Side-chain changes in a minibinder designed against CheX

The starting design was a 94-residue minibinder modelled against the chemotaxis protein CheX from Eubacteriales. Its second and third helices lay across a largely helical face of the target and reached an adjoining strand. All structures and binding effects described here were computed, and none was measured.

Target sequence: MNLRIQEVFLLLIDQVLKDVTDQVGGIRLYRNDTLPSGEVCTMHATFEGGYHATLVLCAELPLLTRLAQRMLQQEHVSAQDIEDLAKEYFNVICGHIAVGLFRAEHISSRFSVPHASVGSYTPEKDTDAQSVLNYVSDQNENAQIIHCVLNESKSIKE

Starting binder sequence: MSRIEKMFEIAEKLKEYVDERLEKAKDKKERKKLAFMRIKFSGIIDILDEFLDEDDEDDDEEFVFEAIFRIDNRSNSGDNHNDVKVIIEIFEKA

In silico complex, binder last:
Amino acid sequence: MNLRIQEVFLLLIDQVLKDVTDQVGGIRLYRNDTLPSGEVCTMHATFEGGYHATLVLCAELPLLTRLAQRMLQQEHVSAQDIEDLAKEYFNVICGHIAVGLFRAEHISSRFSVPHASVGSYTPEKDTDAQSVLNYVSDQNENAQIIHCVLNESKSIKE
Amino acid sequence: MSRIEKMFEIAEKLKEYVDERLEKAKDKKERKKLAFMRIKFSGIIDILDEFLDEDDEDDDEEFVFEAIFRIDNRSNSGDNHNDVKVIIEIFEKA
Repeated sequence: MNLRIQEVFLLLIDQVLKDVTDQVGGIRLYRNDTLPSGEVCTMHATFEGGYHATLVLCAELPLLTRLAQRMLQQEHVSAQDIEDLAKEYFNVICGHIAVGLFRAEHISSRFSVPHASVGSYTPEKDTDAQSVLNYVSDQNENAQIIHCVLNESKSIKE
Repeated sequence: MSRIEKMFEIAEKLKEYVDERLEKAKDKKERKKLAFMRIKFSGIIDILDEFLDEDDEDDDEEFVFEAIFRIDNRSNSGDNHNDVKVIIEIFEKA
């Protein structure tokens, strides 16, 4: 996999995250250097096929709470509501990234069913295969995308 | 009218219907299902919109349908399987 494709994927992540978050929740995200803190909702999925990578979105719980409130059109939302809607929100993000990669490079990719969970933020350590993008919302809620390229070798679970 | 354009129009109409139902629905479980459908249709509409003005729409068509299938993902909500298949069936009967 060449570095140009990785750069394209990172640009797609940035564009898609901003666009989908605005479309789904009317929430604007901006690039920032501040890490998430406190309680977060962590969403992740794995891309396979023509591109092999893991994608993790970690967002401060108030951000996902606002998303869930707007998606359900309800003032009160449960923790389960937030996790369920986070999975759906991330599923749309991954779908648009897959389409964008195909349009830009004609690379067909698939992604796993997203997982979502709420917990305390744990900073990831940098590696050569890892890229990190940080964001802040229009209400000072922080989010972080972590992208880790996987080798093209067969999955270990085979 | 291309097949992608027809599906775009149908997806927009279904999203409008879902939005109307969501405004009227009071049951929390029904509202949650409608919200999931709204998000899926919004994602499908955006994907189809990206291909509306492509010069070679026929070459891209099967990939567009694959990407839509991935967004519909059978395991996400449990109850809203194959929403894209329902859209296609409605379109083909119209």

On helix 2, binder K32 formed salt bridges with target D81 and D84, while binder A35 and I39 rested on target L72 and M71, respectively. Binder I47, F51 and F63 gathered around target V99, and binder E50 and E54 met target R103. Each variant was compared with the template, the best design at that point. Changes always refer to binder residues.

1. D46E lengthened an acidic side chain on helix 2 that had hydrogen-bonded to target Q23. The variant ranked about the same, and the template was kept. E46 lay against target Q23 and H96 without that bond, so the added surface contact may have offset its loss.

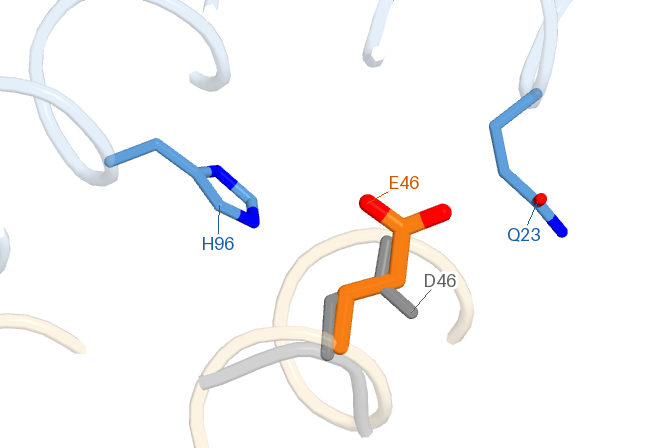
Binder change D46E is shown near target Q23 and H96, with the old side chain in gray, the new one in orange and target residues in blue. Here and below, any dashes link polar atoms that lie close in one sampled model; the text counts only contacts that most of the models share.

2. L22V+K28R altered positions on helices 1 and 2 that had only grazed target Q73 and Q74, respectively. The pair was predicted to be tolerated, without benefit, and was not adopted. V22 remained marginal, R28 formed a salt bridge with target D81, and binder R74 gained contact with target V113. An exposed salt bridge may add little when water competes for both charges.

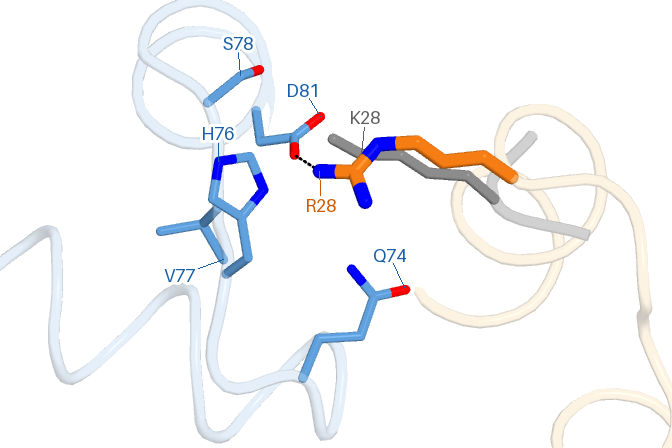
Binder change K28R is shown with target Q74, H76, V77, S78 and D81.

3. F36K+N76D replaced a helix 2 phenylalanine lying against target D84, L85 and E88, and a loop asparagine that brushed target N91, V113 and P114. The modelled interface improved, and this variant became the template. K36 lay along target D84 and E88, whereas D76 made no lasting contact. Binder R31, A35 and I39 gained contacts with target Q74, M71 and V24, respectively. Lysine plausibly suited the acidic surroundings better than an aromatic ring, although neither change was tested alone.

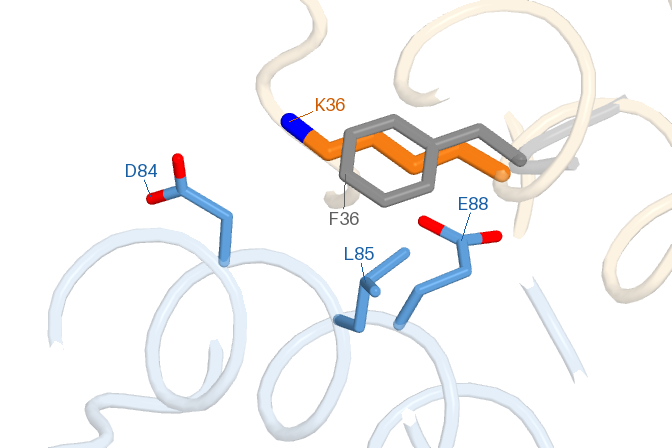
Binder change F36K is shown with target D84, L85 and E88.

4. I39V shortened a helix 2 residue nestled among target V24, M71, E88, Y89 and V92. The ranking was essentially unchanged, so isoleucine stayed. V39 kept these neighbors except Y89, and binder F63 lost contact with target A98. The smaller branched side chain apparently still covered enough of this mostly nonpolar pocket.

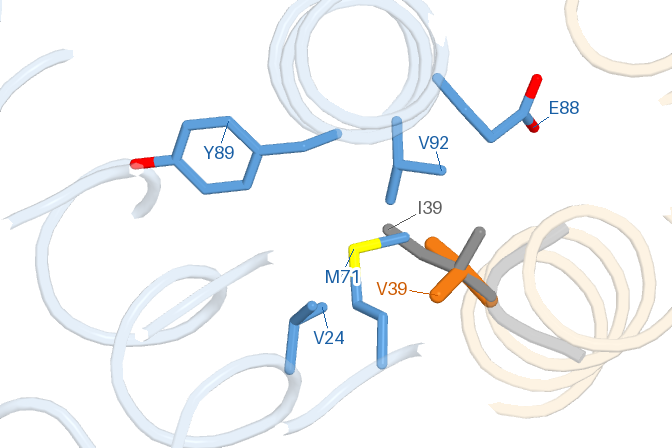
Binder change I39V is shown with target V24, M71, E88, Y89 and V92.

5. R74N replaced a helix 3 arginine that had hydrogen-bonded to the backbone of target F111 and touched V113. The modelled interaction got stronger, and N74 was carried forward. It hydrogen-bonded to target N91 and the S112 backbone and lay against V113 and P114, while binder L22 and K40 lost contacts with target Q73 and E88, respectively. A short amide, able to both donate and accept hydrogen bonds, probably fitted this site better than a long, flexible cation.

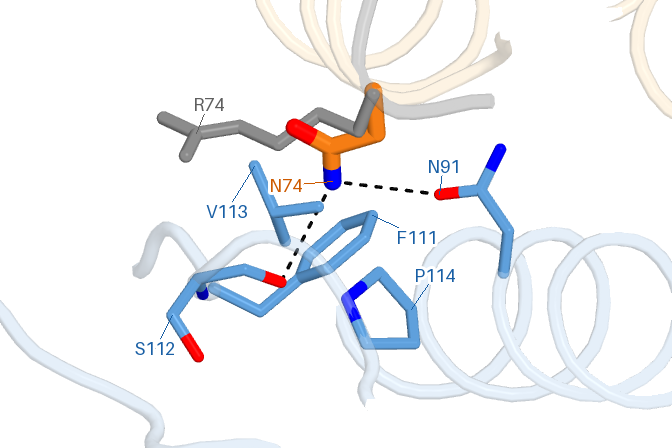
Binder change R74N is shown with target N91, F111, S112, V113 and P114.

6. R31E+E50R reversed two charges on helix 2. R31 had touched target L72 and Q74 and hydrogen-bonded to the L72 backbone, while E50 had held target R103 through a salt bridge and a backbone hydrogen bond. The variant ranked far worse and was discarded. E31 had no stable contact, and R50 only skimmed target H96 and R103. The binder shifted, gaining a salt bridge from its K40 to target E88 but losing the links from its K28 to target H76 and D81 and from its A35 to target M71. Both new charges faced like-charged target regions, a likely cause, though their separate effects were unresolved.

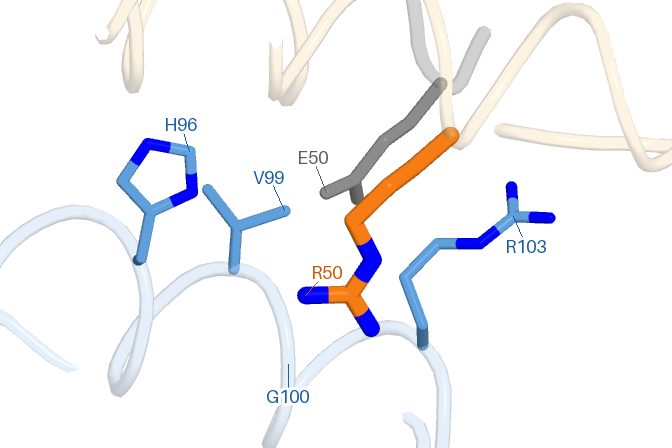
Binder change E50R is shown with target H96, V99, G100 and R103.

7. G43A added a methyl group on helix 2, where glycine had made only faint contact with target V92 and H96. This was predicted to be advantageous, and the variant became the template. A43 sat against target V92. Binder F51 gained contact with target F102, while binder I47 lost target H96. The methyl probably filled a small gap, and alanine's greater helix propensity may also have helped.

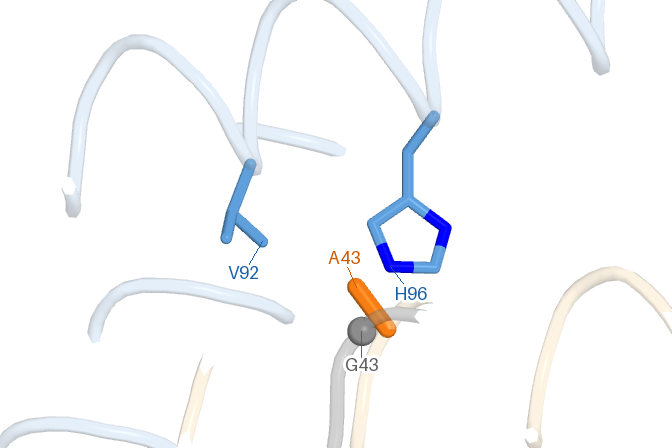
Binder change G43A is shown with target V92 and H96.

8. I39F+A67F introduced two aromatic rings. I39 had contacted target V24, M71, E88 and V92, while A67 on helix 3 had scarcely reached target V99. The modelled interface deteriorated sharply, and the template was retained. F39 added target V20 and Y89 to the earlier contacts, and F67 met target A98, V99 and F102. However, binder A35 lost target M71, and binder N74 lost its bond to the target S112 backbone. One or both rings may have been too bulky for the helices to seat properly.

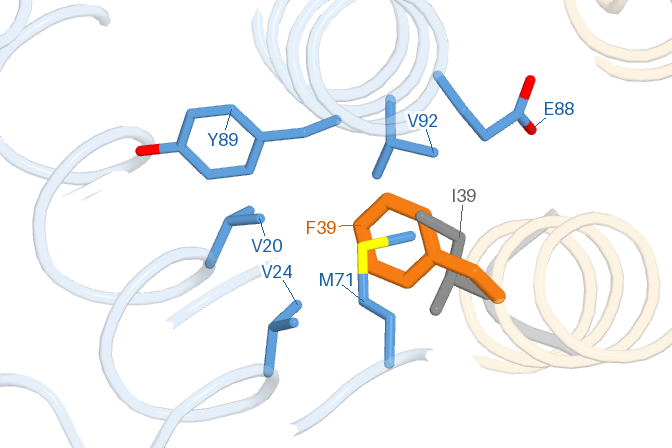
Binder change I39F is shown with target V20, V24, M71, E88, Y89 and V92.

9. K40R+F63V changed a helix 2 lysine in light contact with target E88 and V92, and a helix 3 phenylalanine resting on target V99, F102 and S108. The modelled interaction got weaker, and the pair was dropped. R40 stayed peripheral, V63 reached only target F102, and binder F51 lost its own contact with that residue. Reduced hydrophobic coverage seemed the likelier cause, but this variant did not separate the changes.

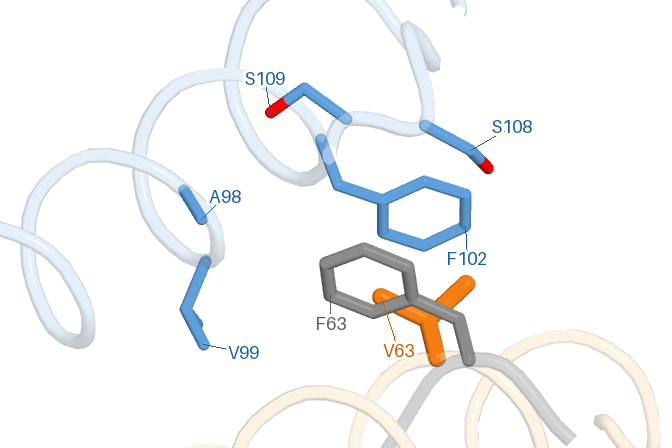
Binder change F63V is shown with target A98, V99, F102, S108 and S109.

10. K40R was next made alone, replacing the lysine at the fringe of target E88 and V92. It made no appreciable difference to the ranking and was not kept. R40 formed a salt bridge with target E88, while binder N74 lost its bond to the target S112 backbone, possibly an even trade. This pointed to F63V as the main liability in variant 9.

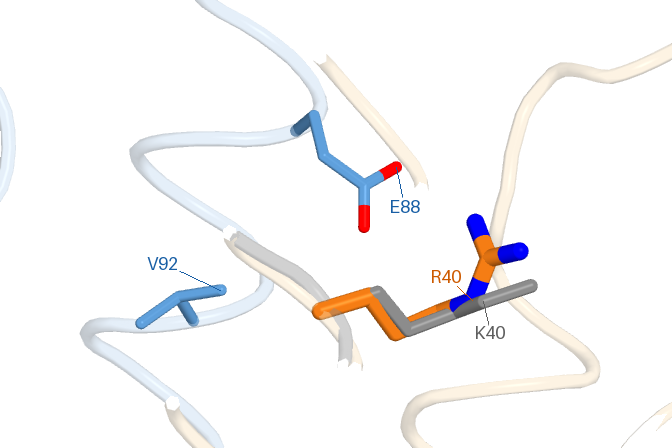
Binder change K40R is shown with target E88 and V92.

11. F51W enlarged a helix 2 ring that had lain against target V99, F102 and R103. The change was predicted to be damaging, so phenylalanine remained. W51 kept F102 and R103 but lost V99. Binder N74 also lost its bond to target N91 and its contact with P114, gaining a bond to the target F111 backbone. The larger indole probably fitted less closely and disturbed the seating farther along the interface.

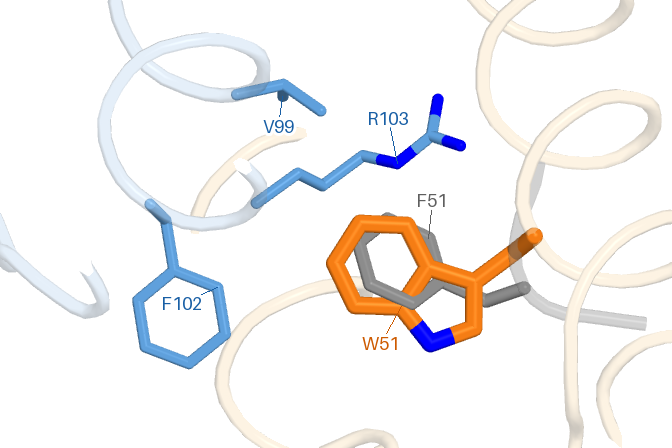
Binder change F51W is shown with target V99, F102 and R103.

12. F63S put a small polar residue in place of the ring that covered target V99, F102 and S108. The variant ranked worse than the template and was set aside. Like valine earlier, S63 touched only target F102. The shared result for a polar and a nonpolar replacement suggested that this position needed the size and reach of phenylalanine.

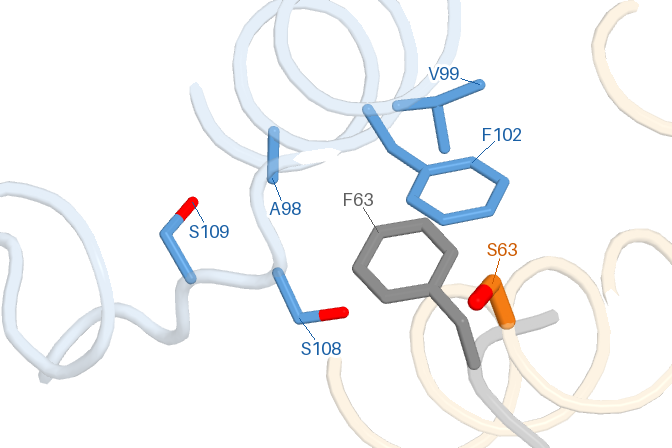
Binder change F63S is shown with target A98, V99, F102, S108 and S109.

13. I39L moved the branch point of the side chain seated among target V24, M71, E88 and V92. The modelled interface held steady, and the template stood. L39 retained those contacts and added target Y89. Together with I39V, this suggested that the pocket accepted several aliphatic shapes and that reaching Y89 mattered little.

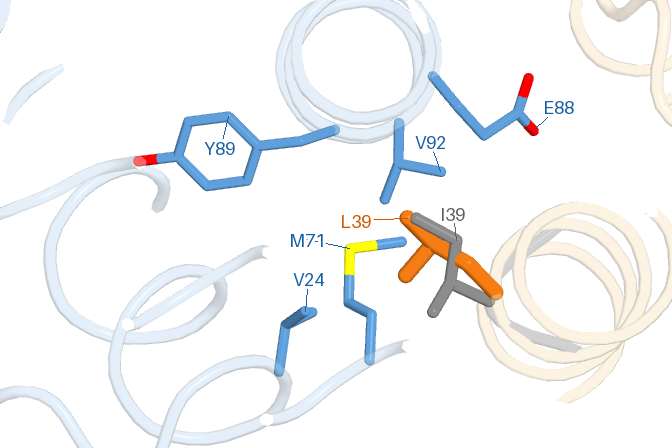
Binder change I39L is shown with target V24, M71, E88, Y89 and V92.

14. D46N removed the charge from an aspartate that, in this template, only brushed target Q23 and H96. The predicted effect was neutral, and D46 was retained. N46 hydrogen-bonded to both target residues and lay against H96, so the contacts did not explain the lack of gain. As with D46E, the ranking appeared insensitive to modest changes here.

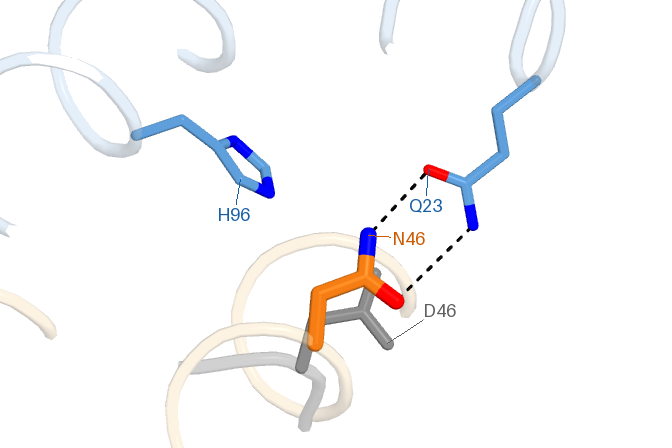
Binder change D46N is shown with target Q23 and H96.

15. K40R+A67F combined changes at the lysine bordering target E88 and V92 and the alanine just within reach of target V99. The modelled interaction got weaker, and neither change was adopted. R40 again formed a salt bridge with target E88, and F67 pressed against target G95, A98 and V99. Because K40R alone had been neutral, A67F was the probable cause, perhaps by crowding the target helix. The steeper decline in variant 8 hinted that I39F carried a further cost.

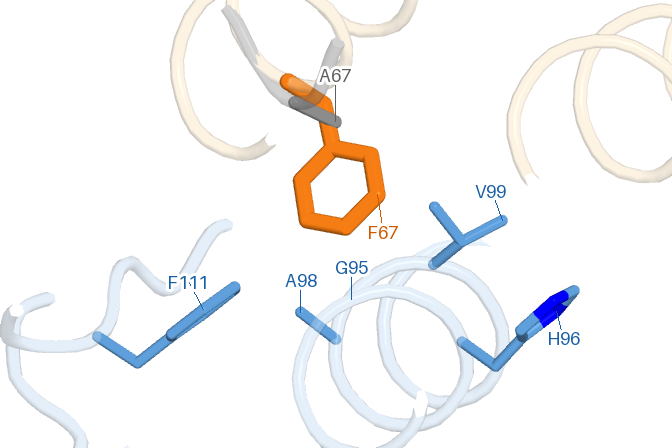
Binder change A67F is shown with target G95, H96, A98, V99 and F111.

The best design overall was variant 7, carrying F36K+G43A+R74N+N76D. It ranked far better than the starting design, and its interface was predicted with confidence.

Final binder sequence: MSRIEKMFEIAEKLKEYVDERLEKAKDKKERKKLAKMRIKFSAIIDILDEFLDEDDEDDDEEFVFEAIFRIDNNSDSGDNHNDVKVIIEIFEKA

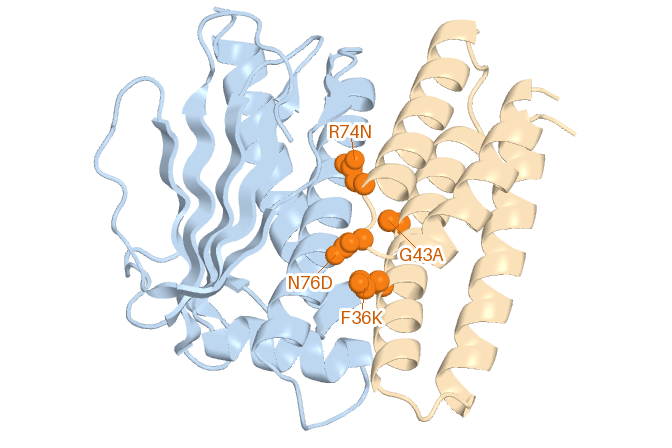
The final complex is shown with the target in pale blue, the binder in pale orange and the side chains that differ from the start as orange spheres.

The predictions favored a closely fitted nonpolar center. This meant a medium aliphatic residue at binder position 39 for the pocket around target V24, M71 and V92, and alanine at 43 against target V92. Phenylalanines at binder 51 and 63, supported by binder I47, covered the patch formed by target V99 and F102.

Around that center, the predictions favored complementary polar groups. Basic binder residues at 28, 31, 32 and 36 faced the region containing target D81, D84 and E88, while acidic ones at 50 and 54 met target R103. Asparagine at binder 74 linked target N91 and the S112 backbone. Support for K36 came only in combination with D76, and several other positions were never varied alone.

The changes to avoid, by these predictions, were reversing the charges at binder 31 and 50 together, shrinking F63, enlarging F51 to tryptophan, and placing phenylalanine at 67, especially alongside another at 39. Added salt bridges or hydrogen bonds at binder 28, 40 and 46 brought no predicted gain, so fit and charge matching appeared to matter more than simply making more contacts.